# Side-chain swaps in a minibinder against chloroplast ATP synthase subunit delta

The target was the chloroplastic ATP synthase subunit delta of Guillardia theta.

Target sequence: MIAMNNKLAQPYAMAFLEFSLDAKQTLDTTIADLTQIKTILHDSVDLSKTLSNPLLSIKAKKEVIKAIFEPNISKNTLKFLLVLCDRGRSANLSSIIDNTIELAYKKASIEIAYVTTATAFSSNQQEALVEKLKSMTSTEQIKLNITVDKTLIGGFKVQIGSKVIDTSIQGQLRQLASHLGSSAI

Starting minibinder: MSKKERIKAYEKLAKKYGYDSVEDYIYNYEYKDYSEEQREEAVMQYNHLEVAYDLEELDKKDN

Structure prediction before any mutation:
Amino acid sequence: MIAMNNKLAQPYAMAFLEFSLDAKQTLDTTIADLTQIKTILHDSVDLSKTLSNPLLSIKAKKEVIKAIFEPNISKNTLKFLLVLCDRGRSANLSSIIDNTIELAYKKASIEIAYVTTATAFSSNQQEALVEKLKSMTSTEQIKLNITVDKTLIGGFKVQIGSKVIDTSIQGQLRQLASHLGSSAI
Amino acid sequence: MSKKERIKAYEKLAKKYGYDSVEDYIYNYEYKDYSEEQREEAVMQYNHLEVAYDLEELDKKDN
């Protein structure tokens, strides 16, 4: 049995992204809709249990999805959720949404910058960081995903694509130690 | 061929060769002599076709 969630999600995600673009829905709208769905699924255990319950009919699951999402997302994105129910994929919805978001970002040429910082950033600092990262990576749009980690001595780390920018004191010490250690290779 | 015609053709073949699903027909009969990765890709292409068709049909009902 093939239980590869990433491979299961790809054909659905690709089909939806093609459909939404053909329907003139912007990738910005699509990403906003999918992000909202992800948040609601993460925050509602009851919703996730309902969608995973094999004893509930497809019709019942579709009514739940309409009640929760129809007021909040575009009609095209709602159609995607309904088709996933019809194809028996409602238990995999969280995985499919994550994969679709990833593919949507790739298609939009948006890079996600994963920031770990010792202290929270102000809105002005976040804007400055985004502009700096755009300049450094020649990327048109950057989205910050910020986590505060008080175990950092100071500074922050950024991972964007395969690049890591680590200005924390811990990171500076690790870079030095890695250079000294890797001389054994 | 339209997406509907392609899906119907697959359904006819699955039934003709005794398979309960189009996915099983593709994986175990049509692509039986291909690598696991190639068989998975063929199934994924069919799943893409199905979802694309379903989305188009729902879109038509709104218009």

Nothing was measured in the laboratory; all structures and effects on binding were predicted by a model.

## Round 1: N47H

The binder with N47H, a swap in its third helix, was predicted to be a stronger hit than the starting design. Asn47 had rested against the target's Pro11 alone, whereas histidine also reached Leu8 and Tyr12. Its broader, flat ring probably covered this largely nonpolar patch better, outweighing a lost contact between binder Tyr27 and target Ile2. This design became the baseline for the next swaps.

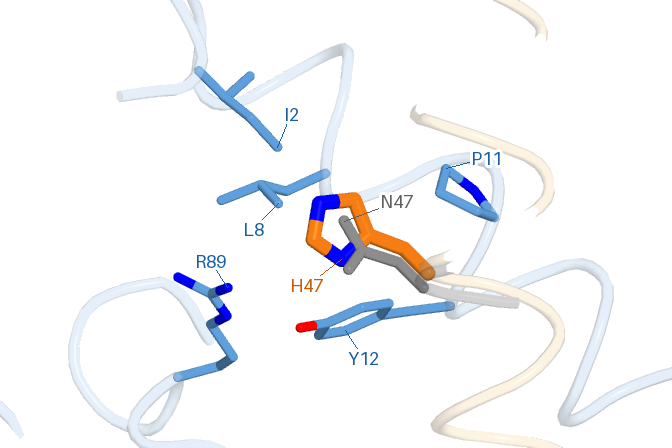
N47H beside target Ile2, Leu8, Pro11 and Tyr12, with the old side chain in gray, the new one in orange and target residues in blue. Here and below, any dashes link polar atoms that lie close in one sampled model; the description keeps to bonds found in a majority of the models.

## Round 2: E40W and L55V

Introducing E40W and L55V, both in helix 3, lowered predicted binding sharply. In the baseline, Glu40 formed a salt bridge with target Lys7, while Leu55 nestled among target Phe16, Phe19, Lys79 and Val83. The variant could not be placed reliably on the target. Valine is shorter than leucine and less suited to a helix, but the bulky tryptophan may also have contributed. Both swaps were dropped.

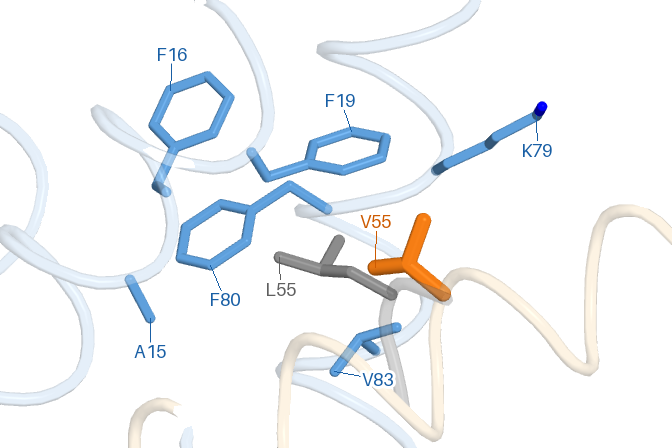
L55V among target Phe16, Phe19, Lys79 and Val83.

## Round 3: L58F

After L58F, near the end of helix 3, the binder was expected to hold the target far more loosely than the baseline did. Phenylalanine touched the same target residues as leucine, Lys79 and Leu82. However, binder Asp59 lost contact with target Phe19, and binder Asp62 lost its packing and salt bridge with Lys79. The rigid ring may have shifted the end of the helix. Leu58 was retained.

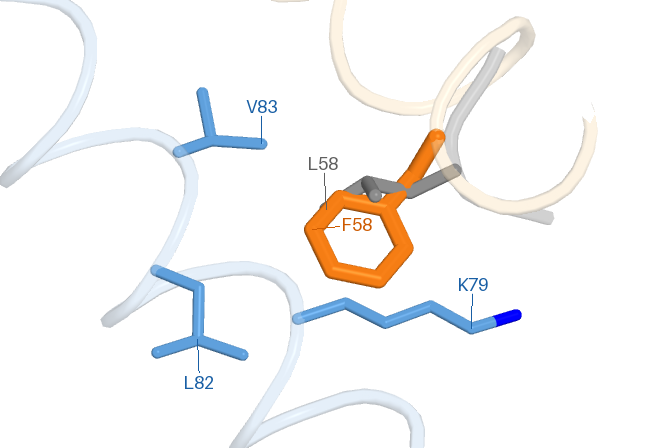
L58F with target Lys79, Leu82 and Val83.

## Round 4: E50D and L55G

The binder carrying E50D and L55G was a much weaker predicted hit than the baseline, and no trustworthy complex emerged. Aspartate shortened the helix 3 side chain that had paired with target Arg87. Glycine removed the one that had lain against target Phe16 and Phe19, and it also tends to destabilize helices. The two effects could not be separated, and neither swap was kept.

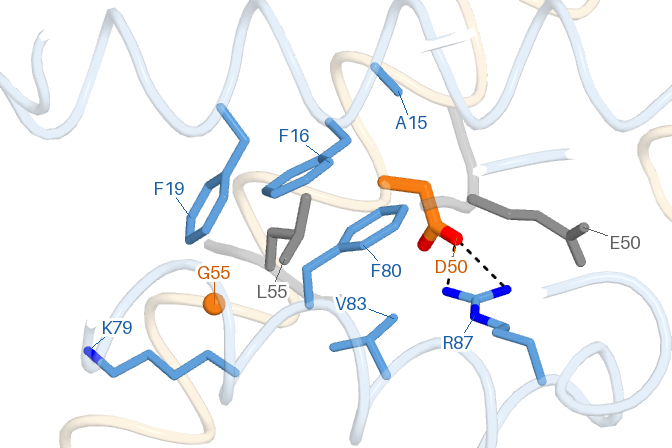
L55G and E50D with target Phe16, Phe19, Val83 and Arg87.

## Round 5: E50L

Introducing E50L raised predicted binding over the baseline. Glu50 had both packed against target Arg87 and formed a salt bridge with it; leucine preserved only the packing. Arginine has a hydrocarbon stem that can accept a nonpolar neighbor, and binder Asp54 already offered it a countercharge, so the bridge from position 50 was plausibly dispensable. E50L joined N47H in the baseline.

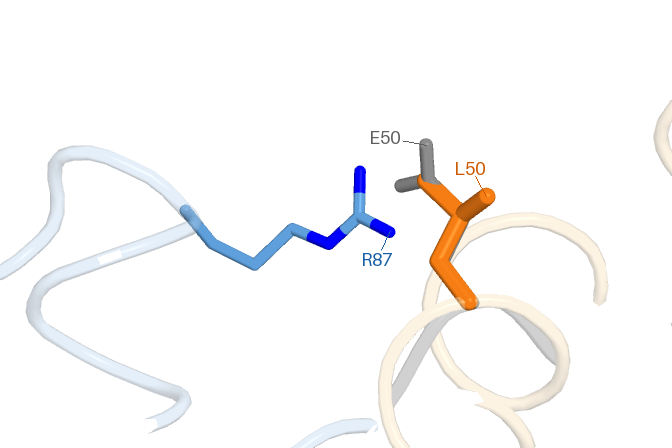
E50L beside target Arg87.

## Round 6: E23Q and L55Y

With E23Q and L55Y, the modelled hold on the target was far looser than the baseline's. Glu23, in helix 2, had only grazed target Met1, whereas Leu55 sat in a hydrophobic pocket. A large tyrosine bearing a polar hydroxyl was therefore the likelier cause, although the variant had no dependable placement from which to confirm this. The pair was discarded.

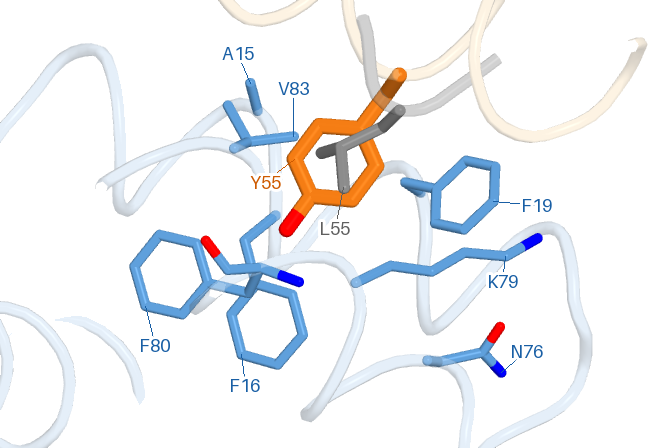
L55Y among target Phe16, Phe19, Lys79, Phe80 and Val83.

## Round 7: L55M and D59N

The binder with L55M and D59N was computed to be a weaker hit than the baseline. Methionine kept leucine's contacts with target Phe19, Lys79 and Val83, but exchanged Phe16 for Phe80. One helical turn along, Asn59 still leaned on Phe19, while a neutral hydrogen bond replaced aspartate's salt bridge to Lys79. Either the altered fit or the missing charge could have been responsible, and the baseline stood.

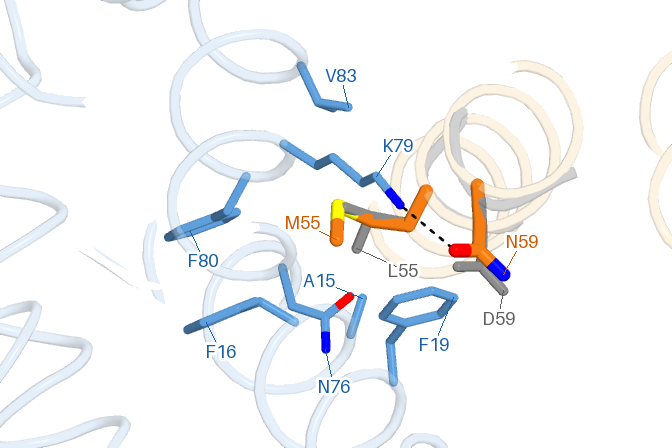
L55M and D59N with target Phe16, Phe19, Lys79, Phe80 and Val83.

## Round 8: E40I

Introducing E40I left predicted binding about level with the baseline. Isoleucine gave up the salt bridge to target Lys7 and instead lay against that residue and Met4, while binder Met44 gained a contact with target Leu8. Nonpolar packing apparently made up for the lost charge pair. With no clear gain, the swap was not adopted in this round.

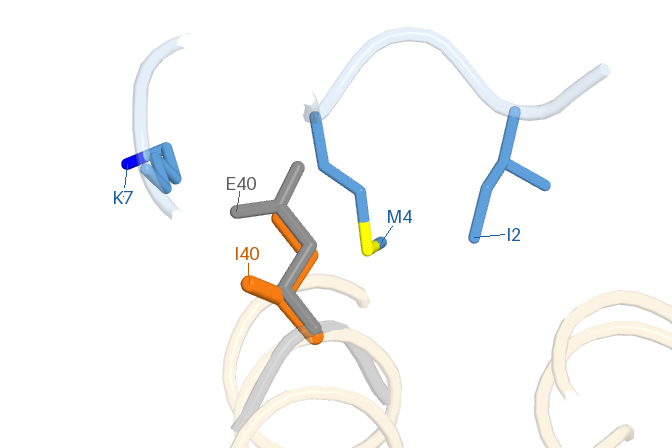
E40I near target Ile2, Met4 and Lys7.

## Round 9: H47E and D59L

After H47E and D59L, the binder was predicted to grip the target much more loosely than the baseline did. In the baseline, His47 covered target Leu8, Pro11 and Tyr12 and hydrogen-bonded to the tyrosine, while Asp59 paired with target Lys79. The swaps thus put a charge on a largely nonpolar patch and removed one beside a lysine. Either could have hurt, and the variant's position on the target was uncertain. Both were rejected.

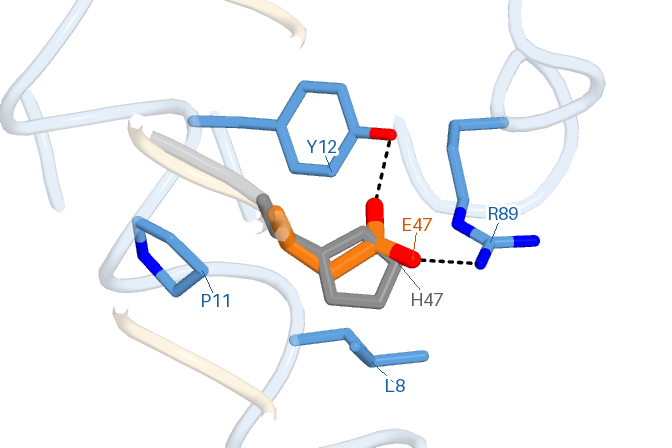
H47E with target Leu8, Pro11 and Tyr12.

## Round 10: L55T

The binder with L55T was a far weaker predicted hit than the baseline and lacked a convincing bound arrangement. Because this swap came alone, it showed that a change at position 55 was enough to undo the modelled complex. Threonine is short, polar and branched close to the backbone, and probably could not fill the space that leucine occupied against target Phe16, Phe19 and Val83. Leu55 stayed.

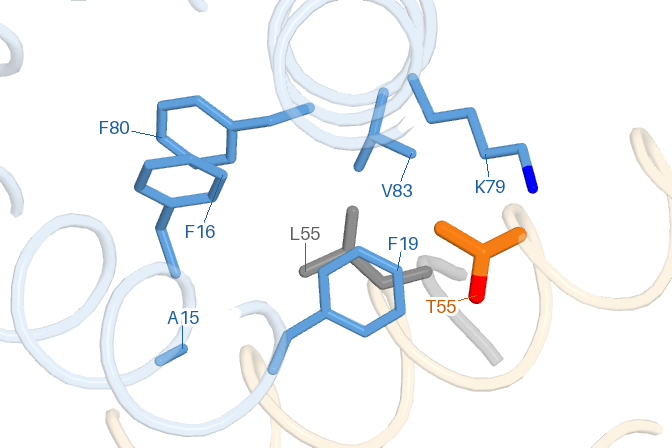
L55T among target Phe16, Phe19, Lys79 and Val83.

## Round 11: H48E

Introducing H48E, in the middle of helix 3, lowered computed binding relative to the baseline. His48 had lain across target Pro11, Met14 and Ala15 and hydrogen-bonded to Glu18. Glutamate lost Met14 and the hydrogen bond, and brought its negative charge close to that of Glu18, making repulsion a likely cause. Binder His47 and Val51 also slipped from target Pro11 and Val83, respectively. His48 was kept.

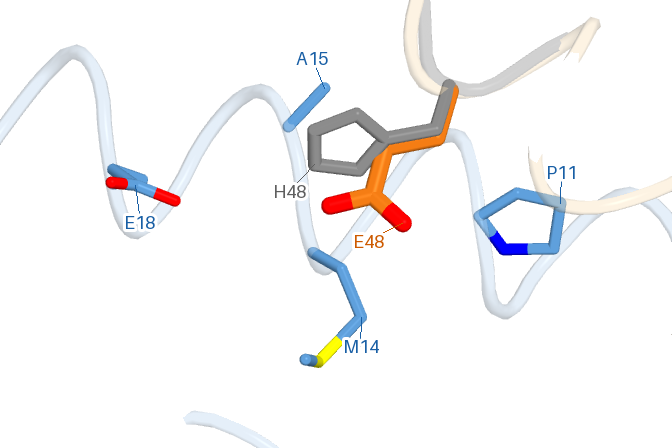
H48E with target Pro11, Met14, Ala15 and Glu18.

## Round 12: L58F

After L58F, now made in a design containing Leu50, the binder was predicted to hold on more loosely than the baseline. Here leucine touched only target Lys79, and phenylalanine added Leu82. Elsewhere, binder His47 parted from target Pro11, Val51 from Val83, and Asp59 from Phe19. As in round 3, the ring seemed to disturb the seating of the helix, though the penalty was smaller. It was again set aside.

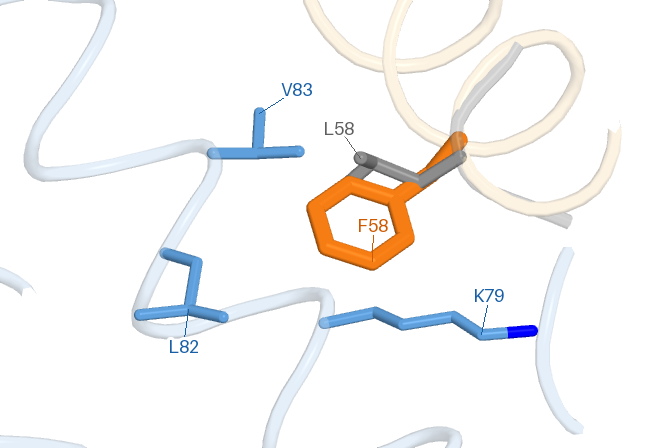
L58F beside target Lys79, Leu82 and Val83.

## Round 13: E23N and L58Y

The binder with E23N and L58Y was predicted to be a hit comparable to the baseline. Asn23 made no lasting contact with the target. Tyr58 extended leucine's packing from target Lys79 to Leu82 and Val83, and hydrogen-bonded to target Lys62 and Asp86; binder Leu55 also reached target Phe80. These polar bonds may have offset the cost of a ring seen with phenylalanine, although the tyrosine was not tested alone. The baseline was unchanged.

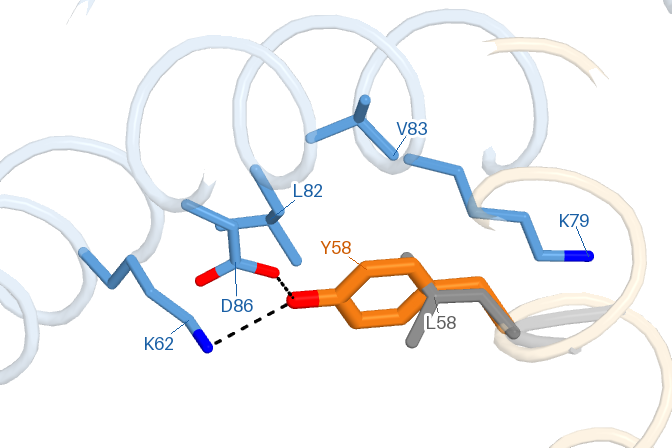
L58Y with target Lys62, Lys79, Leu82, Val83 and Asp86.

## Round 14: M44V and D54V

Introducing M44V and D54V greatly lowered predicted binding, leaving no reliable model of the complex. Met44 had packed against target Lys7 and Pro11, while Asp54 had touched target Val83 and formed a salt bridge with Arg87. With leucine already at position 50, D54V removed the remaining acidic partner of that arginine. The shorter reach at position 44, or the strain of two valines in helix 3, could also have mattered. Neither swap was carried forward.

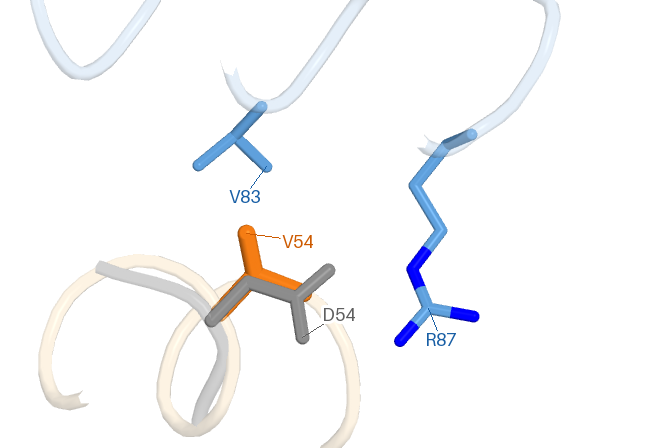
D54V near target Val83 and Arg87, with the variant laid onto the earlier design's pose.

## Round 15: E40D

After E40D, the binder was expected to hold the target about as tightly as the baseline did. The shorter acid preserved the salt bridge to target Lys7 and added a contact with Ile2. Together with round 8, this suggested that position 40, facing the target's N-terminal loop, tolerated quite different side chains. Glu40 remained in the baseline.

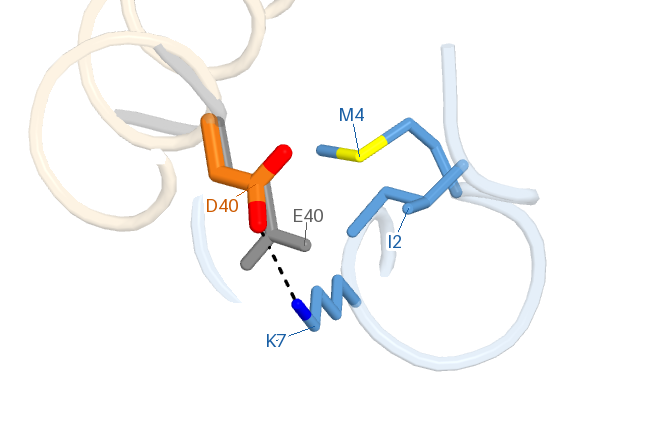
E40D near target Ile2, Met4 and Lys7.

## Round 16: E23D and E40I

The binder with E23D and E40I was a stronger predicted hit than the baseline. Ile40 again traded the salt bridge for packing against target Met4 and Lys7. Asp23 only brushed target Ile2 and Met4, but its neighbor, binder Asp24, gained a hydrogen bond to the backbone of Ile2. Since E40I alone had made little difference, the gain appeared to need E23D, by itself or in combination, perhaps through a better seating of the target's N-terminal loop. Both swaps entered the baseline.

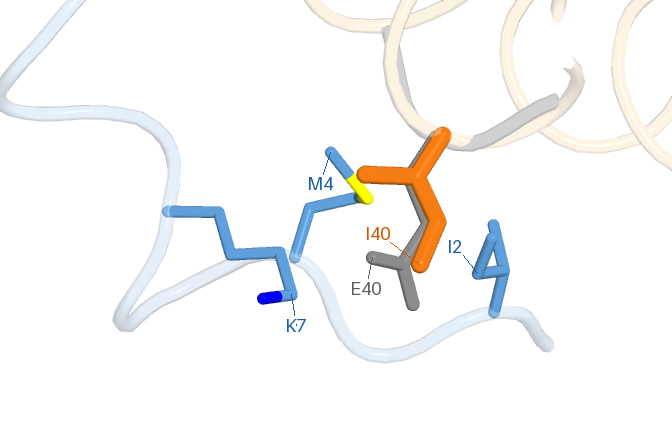
E40I beside target Ile2, Met4 and Lys7.

## Round 17: L58Q

Introducing L58Q reduced predicted binding compared with the baseline. Glutamine still lay against target Lys79, but binder Val51 lost contact with target Val83. A polar amide may have suited the hydrocarbon stem of the lysine less well than leucine did, although the contacts did not explain the more distant loss. The swap was dropped.

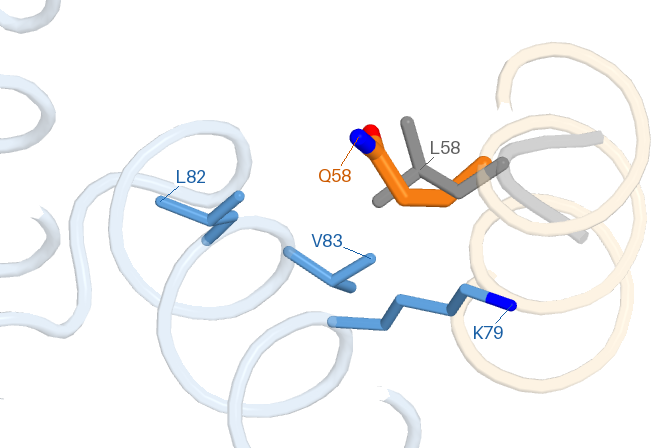
L58Q with target Lys79, Leu82 and Val83.

## The design with E23D, E40I, N47H and E50L

The best design was that of round 16. It was predicted to bind far better than the starting minibinder, and its interface was modelled with confidence.

Final sequence: MSKKERIKAYEKLAKKYGYDSVDDYIYNYEYKDYSEEQRIEAVMQYHHLLVAYDLEELDKKDN

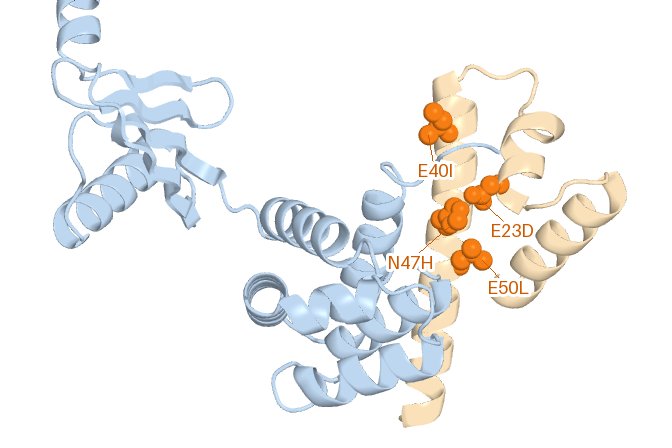
The final complex, with the target in pale blue, the binder in pale orange and the side chains changed by E23D, E40I, N47H and E50L as orange spheres.

## What the predictions favor

Binder helix 3 carried most of the modelled interface. The predictions favored leucine at position 55, against target Phe16, Phe19, Lys79 and Val83, with binder Val51 nearby on target Tyr12, Ala15 and Val83. Every variant that replaced Leu55 fared worse, least so the one with methionine, although only threonine was tested alone. Histidine was preferred at position 47, over the target's Leu8, Pro11 and Tyr12, and at position 48, where it could hydrogen-bond to target Glu18.

Around the target's basic residues, the predictions favored a mixture of acids and nonpolar side chains: binder Asp54 and Leu50 at Arg87, and binder Asp59, Asp62 and Leu58 at Lys79. The case for these acids rested on their salt bridges and, for Asp54 and Asp59, on paired swaps. At the target's N-terminal loop, binder position 40 accepted an acid or isoleucine, and did best as isoleucine together with Asp23.

The predictions argued against small, polar or aromatic replacements for Leu55, an acid at position 48, and phenylalanine or glutamine at position 58. They also cautioned against judging a swap by its own contacts, since a side chain could keep or extend them while others along the helix were lost.